# A nanobody against a DUF1902 domain protein

The target is a DUF1902 domain-containing protein from Comamonadaceae. The nanobody covers a surface where β-strands lie beside a helix. The strands present small, mostly nonpolar side chains flanked by acidic ones, and the helix adds a hydrophobic stretch bordered by glutamates and an arginine.

Target sequence: MVNVIRPNFNRTPPFVAEVVFDAESGMWVASCDALCVATEAPSYEAVISRFWEVAPEIAAANGISFDENSRVEFRHIEDANTRKAL

Starting nanobody: QVQLQESGGGLVQPGGSLRLSCAASGRDASFYPGSWFRQAPGKEREFVAVAYRALGKTFYADSVQGRFTVSRDDAKNTVYLQMNSLKPEDTAVYYCAIAKDAYSKKAYDYWGQGTQVTVSS

Structure prediction before any mutation:
């Protein structure tokens, strides 16, 4: 089922994961404070994939509820100068 | 191959402090997060603290927040756990753990042998 075209005001708000390119390390970082997760990978797609692979294990270890109904909003903000630094 | 060795455990009185170290040999551990777990007798292993290289982020279990500080020294491939205001309930074997690389499907691929912390009442 896809809810792409309809707002679902009755659902629990998603976890927010910030996605940023860290120019010092040359790595993409995805982090979610509510889940105590911060992970890094060499590419945008790799860091999103790794986030989903490790977040359930980390959340479980921290006693944080993260199940099949949980959603994550990935927020990546950049400007033209940030893109050039990539 | 990564080998992890914890050190710095011991016997301490309530209210005391200890500093644990976890040294990684082999691959550069600064690429991976440094996590601390603990396991008390008869209990399941529980998360304590983590220091990510990414953006310098650190997180703590509620039970240790404000008392423990995790840090890393990437030049030495070492992660530290400063434990202050220790309580008898902090008595446990403390383990460090890391992932093998950015592509691992597991959060924790390598585990140390553990170091005993005992807080006598």
């Amino acid at each position: 089922m896809v809810n792409v075209i309809r707002p679902n005001f009755n659902r629990t708000p998603p976890f927010v994961a910030e996605v940023v390119f860290d120019a010092e390390s040359g790595m993409w970082v995805a982090s979610c404070d509510a889940l105590c997760v911060a992970t890094e990978a060499p590419s945008y797609e790799a860091v999103i994939s790794r986030f989903w692979e490790v977040a359930p294990e980390i959340a479980a270890a921290n006693g944080i509820s993260f199940d099949e109904n949980s959603r994550v909003e990935f927020r990546h903000i950049e400007d033209a100068n940030t893109r050039k630094a990539l | 191959q990564v080998q992890l060795q914890e050190s710095g455990g011991g016997l301490v009185q309530p209210g005391g402090s200890l500093r644990l170290s976890c040294a990684a040999s082999g691959r550069d551990a600064s690429f991976y997060p440094g996590s601390w777990f603990r396991q008390a007798p008869g209990k399941e292993r529980e998360f304590v603290a983590v220091a990510y290289r990414a953006l310098g982020k650190t997180f703590y279990a509620d039970s240790v927040q404000g008392r423990f500080t995790v840090s890393r020294d990437d030049a030495k491939n070492t992660v530290y756990l400063q434990m202050n205001s220790l309580k008898p309930e902090d008595t446990a074997v403390y383990y460090c753990a890391i992932a093998k690389d950015a592509y691992s499907k597991k959060a924790y691929d390598y585990w140390g042998q553990g170091t005993q912390v005992t807080v006598s009442s």

All structures and effects on binding described here were computed, not measured. Residues are numbered sequentially along each chain, not by an antibody scheme, and every change was made in the binder.

In the starting model, the binder's CDR2 loop lay across the strands, CDR3 reached along the helix, and framework residues Phe37 and Phe47 covered the helix near target Ala61. Each variant was built from the best design so far and compared with it, and its changes were carried forward only where stated.

1. Phe59Lys + Ala99Leu + Ser104Asn was predicted to be very harmful. In CDR2, Phe59 had rested against target Asp33, Cys36 and Val37, while in CDR3, Ala99 grazed target Arg50 and Ser104 formed a backbone hydrogen bond with it. The variant could not be placed reliably. Putting a charge on a largely nonpolar patch is a plausible cause, although the CDR3 changes may have contributed.

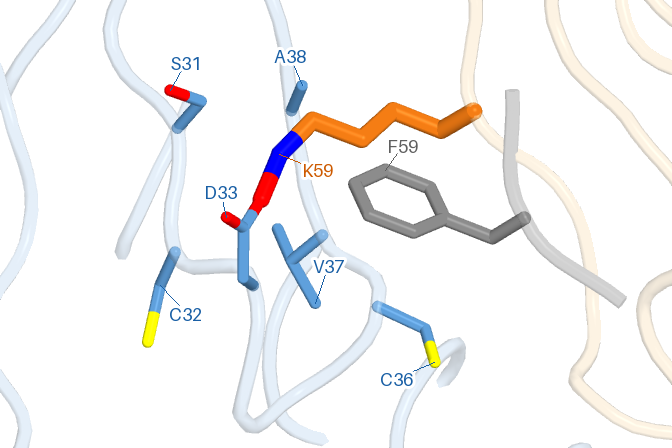
Phe59Lys is shown near target Asp33, Cys36 and Val37, with the old side chain gray, the new one orange and the target residues blue. Dashes in these pictures mark polar contacts in a single prediction; the text follows the consensus of the predictions, so the two can differ.

2. Tyr52Ser + Ala107Leu also came out as very harmful to predicted binding. Binder Tyr52, in CDR2, had hydrogen-bonded to the backbone of target Cys36 and covered Val37 and Ala38. Ala107 in CDR3 had sat against Val54, Glu57 and Ile58 of the target helix. No dependable binding arrangement emerged. Serine may have left a gap over the strand, and leucine may have crowded the helix.

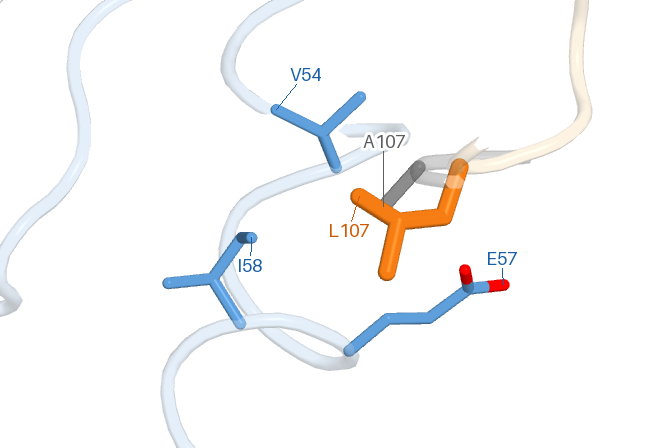
Ala107Leu is shown with target Val54, Glu57 and Ile58.

3. For Tyr52Gln + Ser104Glu, the prediction was severe harm. The binder's position became uncertain, so no new contacts could be assigned. Glutamine can form hydrogen bonds but lacks the flat ring that Tyr52 had laid over the target strand. Glutamate might have paired with target Arg50, but it also brought negative charge toward an already acidic helix.

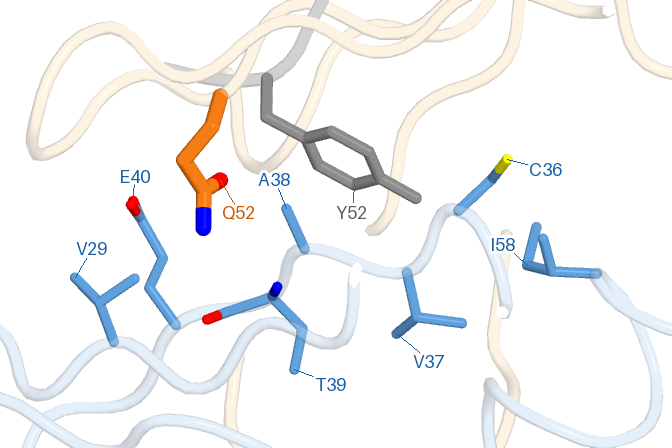
Tyr52Gln appears with target residues including Cys36, Val37 and Ala38.

4. Phe59Ile + Asp101Asn was predicted to be harmful. Isoleucine kept the contact with target Cys36 but no longer reached Asp33 or Val37, and binder Tyr52 also lost target Val37. Position 101 in CDR3 only brushed target Arg50, before and after. Despite contacts gained elsewhere, the result suggests that a branched hydrophobic side chain covers this patch less well than a ring.

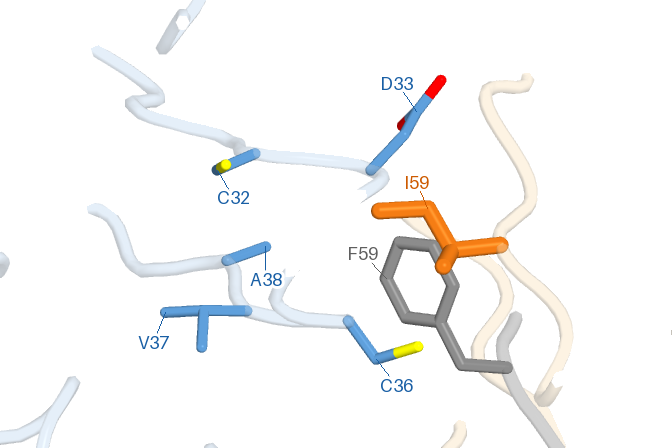
Phe59Ile is drawn beside target Cys32, Asp33, Cys36, Val37 and Ala38.

5. Asp101Gly + Lys105Ile + Lys106Arg, all in CDR3, had a very harmful predicted effect. Binder Lys105 had leaned on target Glu53, whereas the other two residues touched the helix only lightly. The model gave no trustworthy complex. Removing a positive charge beside the target's glutamates, or loosening the loop with glycine, could account for this.

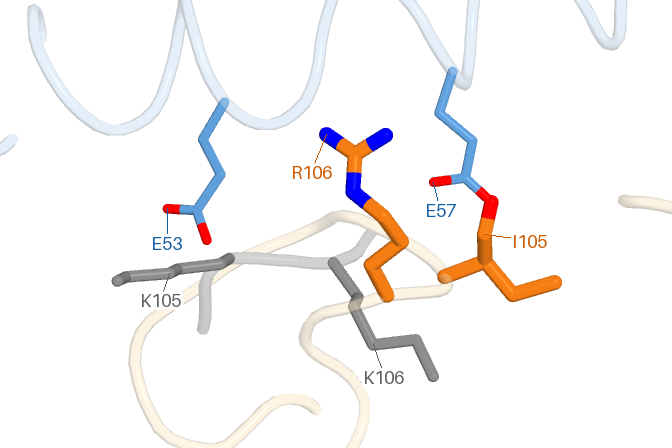
Lys105Ile and Lys106Arg are shown with target Glu53 and Glu57.

6. Phe31Tyr + Pro33Ile, in CDR1, was predicted to be helpful and became the best design so far. Phe31 had skimmed target Met27 and Glu40, but Tyr31 made no lasting contact. Ile33 just reached target Ile58, which proline had not, and binder Tyr32 settled against target Glu40. These small differences explain little by themselves; replacing proline may have let the loop adopt a better-fitting shape.

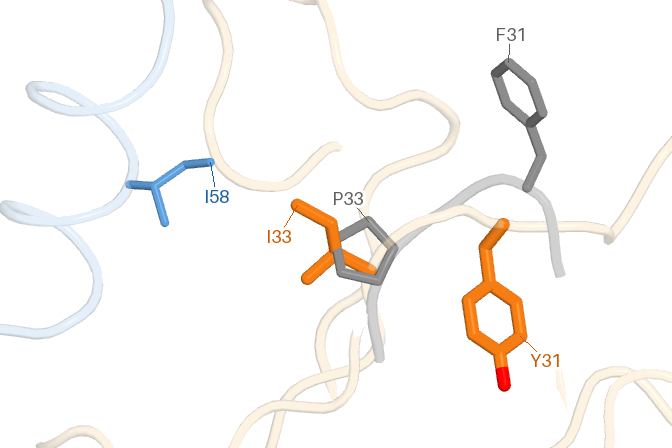
Phe31Tyr + Pro33Ile is shown with target Ile58, the old binder superimposed on the new pose.

7. Lys105Gln + Tyr108Ile was very harmful in the prediction. In the best design so far, Tyr108 of CDR3 lay against target Ala61 and hydrogen-bonded to Asn62, while binder Lys105 was marginal to the interface. The variant had no well-defined placement. Isoleucine offers neither the reach nor the hydroxyl of tyrosine, making it the likelier cause, though the lost lysine charge may also have mattered.

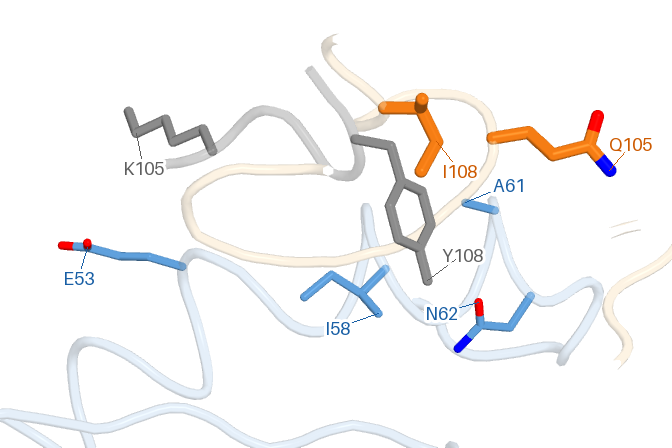
Tyr108Ile and Lys105Gln are overlaid on the earlier design's pose, near target Glu53, Ile58, Ala61 and Asn62.

8. Leu55Val + Phe59Glu was predicted to do great harm. Leu55 in CDR2 had contacted target Asp22 and Val29, and binder Phe59 had spanned target Cys32, Asp33, Cys36 and Val37. No credible complex was obtained. A carboxylate at position 59 would be expected to resist burial and to repel target Asp33.

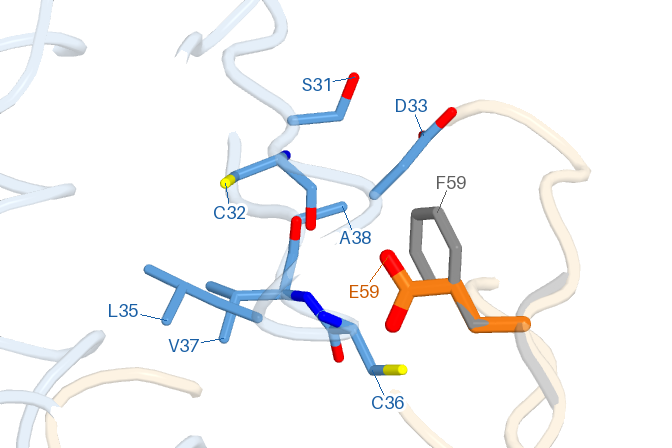
Phe59Glu is overlaid on the earlier design's pose, near target Cys32, Asp33, Cys36 and Val37.

9. The predicted effect of Phe59Ile + Tyr103Met + Ala107Ser was very harmful. Ile59 again contacted only Cys36 of its target patch. In CDR3, Met103 met target Ala41 where tyrosine had lain along Arg50, and Ser107 sat more loosely than alanine against target Glu57 and Ile58. A salt bridge gained between binder Lys57 and target Asp33 apparently could not compensate.

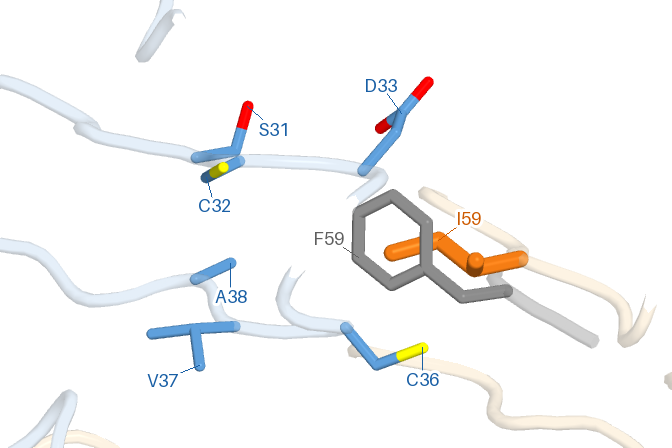
Phe59Ile appears with target residues including Asp33, Cys36 and Val37.

10. Tyr32His + Leu55Gly + Ala102Pro was helpful by prediction, and all three changes were kept. Each new residue touched the target less: His32 eased away from target Glu40, Gly55 largely released target Asp22 and Val29, and Pro102 gave up alanine's backbone hydrogen bond to target Thr39. Their neighbours adjusted, with binder Ala54 trading target Val29 for Thr39 and binder Tyr103 gaining a hydrogen bond to target Arg50. The benefit may therefore have come from better seating of the loops.

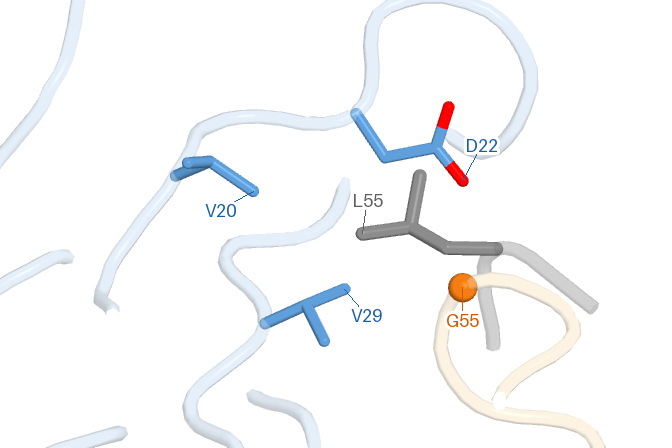
Leu55Gly is shown with target Val20, Asp22 and Val29.

11. Tyr52Arg + Phe59Leu + Pro102Trp was predicted to be very harmful. The binder shifted, and Arg52 formed a salt bridge with target Glu40 in place of tyrosine's bond to the Cys36 backbone. Leu59 lost target Cys32, while Trp102 spread over target Ala41, Pro42 and Ala46. Binder Ala54 and Lys57 also lost strand contacts, suggesting that the new interactions came at the expense of the CDR2 fit.

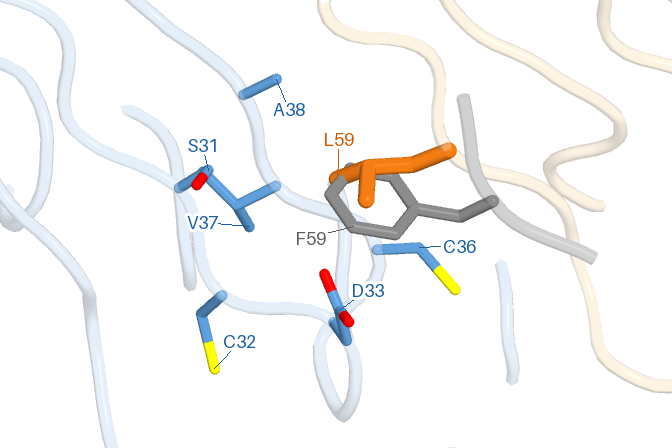
Phe59Leu is drawn with target residues including Cys32, Asp33, Cys36 and Val37.

12. Tyr31Phe + Tyr52His + Ala99Asn was predicted to be harmless, leaving binding about unchanged, and was not kept. His52 preserved the hydrogen bond to the backbone of target Cys36, added one to that of Ala38, and still covered Val37 and Ala38. Binder position 31 stayed clear of the interface, and Asn99 only grazed target Ile58. Histidine probably substituted for tyrosine because it also combines a flat ring with a hydrogen-bonding group.

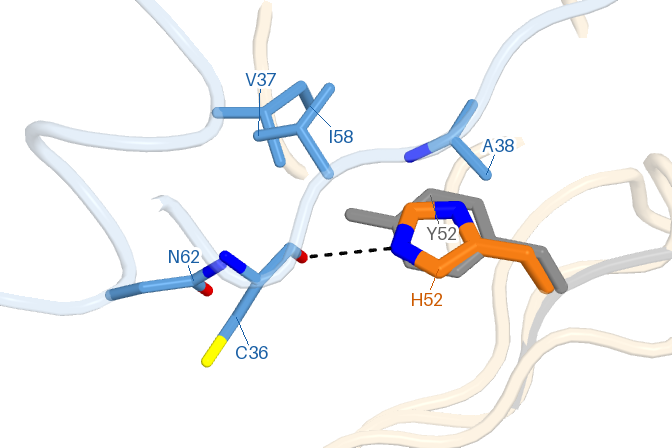
Tyr52His is shown with target Cys36, Val37, Ala38, Ile58 and Asn62.

13. With Phe59Leu + Lys105Ser, the predicted harm was large. The binder moved, leaving Leu59 against only Asp33 of the target, and Ser105 lost lysine's faint contact with target Glu57. Binder Tyr52 lost its bond to target Cys36, and framework Phe37 left target Ala61. New polar contacts from binder His32 and Lys57 did not make up the loss. The Phe59 ring may help hold the surrounding interface in register.

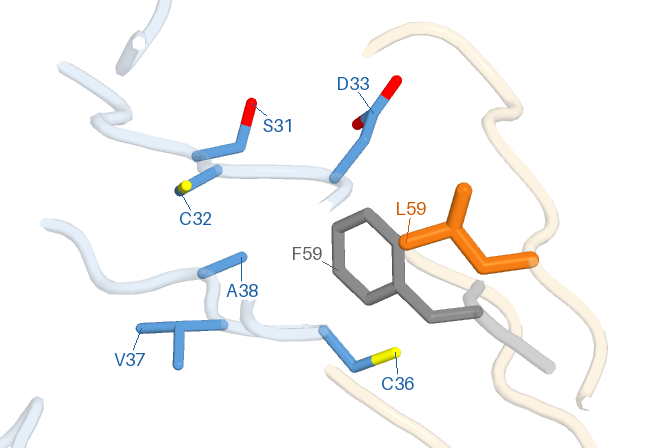
Phe59Leu appears beside target Ser31 to Asp33 and Cys36 to Ala38.

14. Ala54Phe + Phe59Trp + Tyr103Thr was computed to be very harmful. Phe54 touched the same target residues as alanine, and Trp59 covered more of the strands than phenylalanine while hydrogen-bonding to target Asp33. Thr103, however, lost tyrosine's hydrogen bond and close contact with target Arg50. That loss, or strain from the larger CDR2 side chains, may have outweighed the added coverage; the contacts do not settle which.

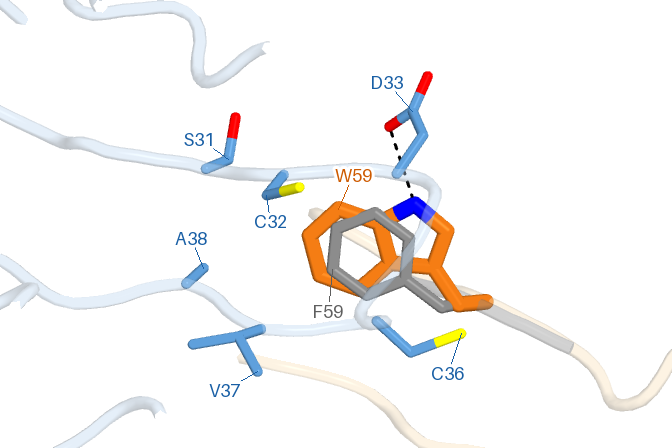
Phe59Trp is shown among target Ser31, Cys32, Asp33, Cys36, Val37 and Ala38.

15. Ala54Val + Gly55Leu was predicted to be harmful. The restored leucine regained target Asp22 and Val29, but Val54 exchanged target Ala38 and Thr39 for Val29, and binder Tyr103 lost its hydrogen bond to target Arg50. This partly reversed the rearrangement in variant 10, supporting the idea that small residues let the tip of CDR2 sit better on the strand.

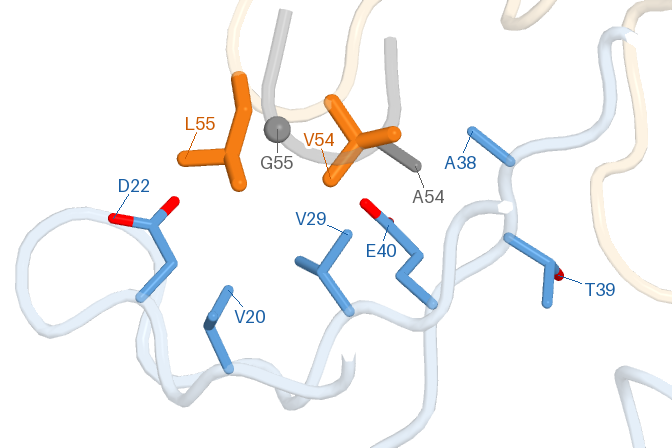
Ala54Val + Gly55Leu is drawn with target residues including Asp22, Val29, Ala38, Thr39 and Glu40.

16. Lys100Thr + Ala107Ser, in CDR3, had a helpful predicted effect and was carried forward. Position 100 made no persistent contact in either form, and Ser107 rested against target Glu57 where alanine had met Ile58. Binder Pro102, Tyr103 and Ser104 now made backbone hydrogen bonds with target Arg50, replacing the side-chain interactions of Tyr103. A reshaped loop is a plausible explanation, though neither change can be credited alone. Ala107Ser had also appeared in variant 9, so a harmful combination need not rule out each of its changes.

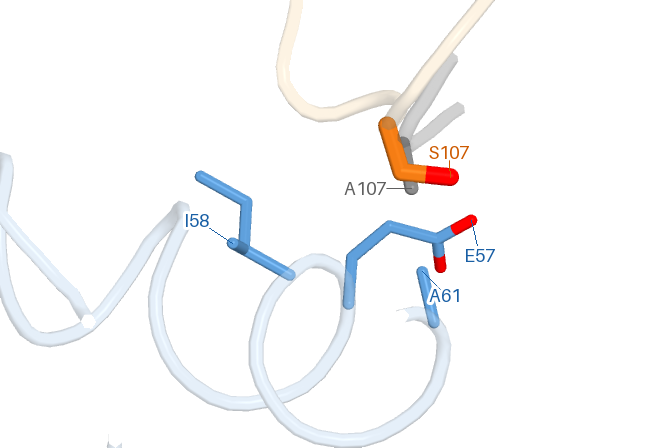
Ala107Ser is shown with target Glu57, Ile58 and Ala61.

17. Tyr52Ile + Pro102Gly + Ser104Ala was predicted to be highly harmful. Ile52, whose side chain cannot hydrogen-bond, lost target Cys36 and Val37 and kept only Ala38. Gly102 and Ala104 both lost their backbone bonds to target Arg50. Such bonds depend on loop shape, which exchanging rigid proline for flexible glycine could have disturbed.

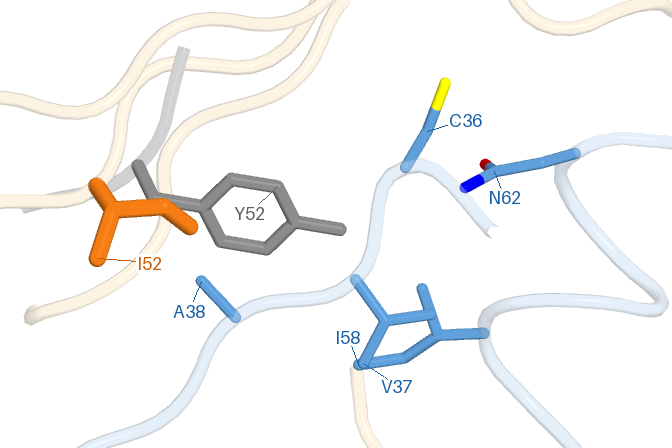
Tyr52Ile appears with target Cys36, Val37, Ala38, Ile58 and Asn62.

18. Gly55Trp + Lys57Tyr + Phe59Ile was very harmful to modelled binding. Binder Lys57 had lain across target Ser31 and Ala38, next to the patch under Phe59. The variant could not be positioned with any certainty. It added bulk at the CDR2 tip, removed a positive charge near an acidic surface and took away the ring at position 59, any of which could have contributed.

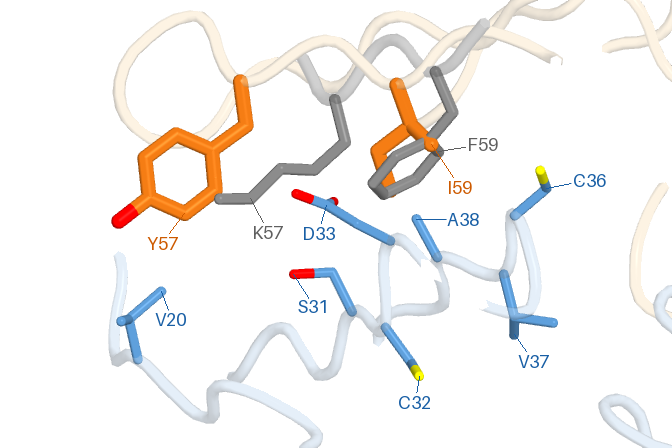
Phe59Ile and Lys57Tyr are shown with target residues including Ser31, Asp33, Cys36 and Ala38.

The best design overall was variant 16, which carried Phe31Tyr + Tyr32His + Pro33Ile + Leu55Gly + Lys100Thr + Ala102Pro + Ala107Ser. It was predicted to bind far better than the starting nanobody, and its interface was modelled with confidence.

Final nanobody: QVQLQESGGGLVQPGGSLRLSCAASGRDASYHIGSWFRQAPGKEREFVAVAYRAGGKTFYADSVQGRFTVSRDDAKNTVYLQMNSLKPEDTAVYYCAIATDPYSKKSYDYWGQGTQVTVSS

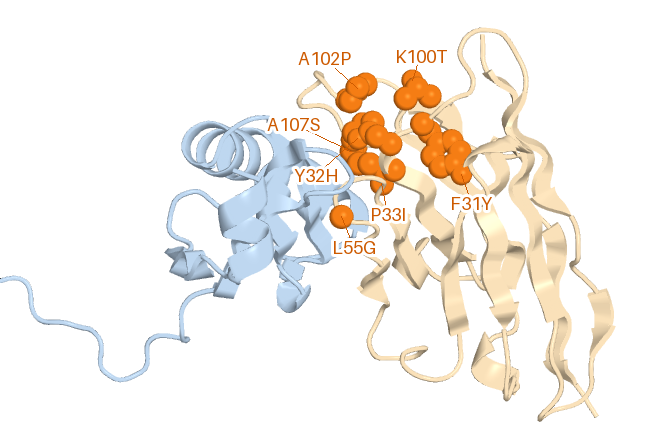
The whole final complex is shown with the target pale blue, the binder pale orange and the side chains that differ from the start as orange spheres.

Against this target, the predictions favored a CDR2 anchored on the strands by aromatic rings. Binder position 59 did best as phenylalanine, covering target Cys32, Asp33, Cys36 and Val37; every variant that replaced it fared worse, although none changed it alone. Position 52 suited a ring able to hydrogen-bond to the target backbone at Cys36, either tyrosine or histidine. Small residues were preferred at binder positions 54 and 55, between Arg53, which paired with target Glu40 and was never varied, and Lys57.

On the helix, the predictions favored a CDR3 with Pro102, Tyr103 and Ser104 presenting their backbone to target Arg50, a small residue at 107, and Tyr108 reaching target Ala61 and Asn62. Binder Ile33, Phe37 and Phe47 supplied nonpolar cover nearby. With the caution that all changes came in groups, the predictions argued against charged or aliphatic residues at binder positions 52 and 59, bulk at 54, 55 or 107, and removal of Lys105 from beside the target's glutamates. The predicted gains came from keeping the aromatic anchors and adjusting the loops around them.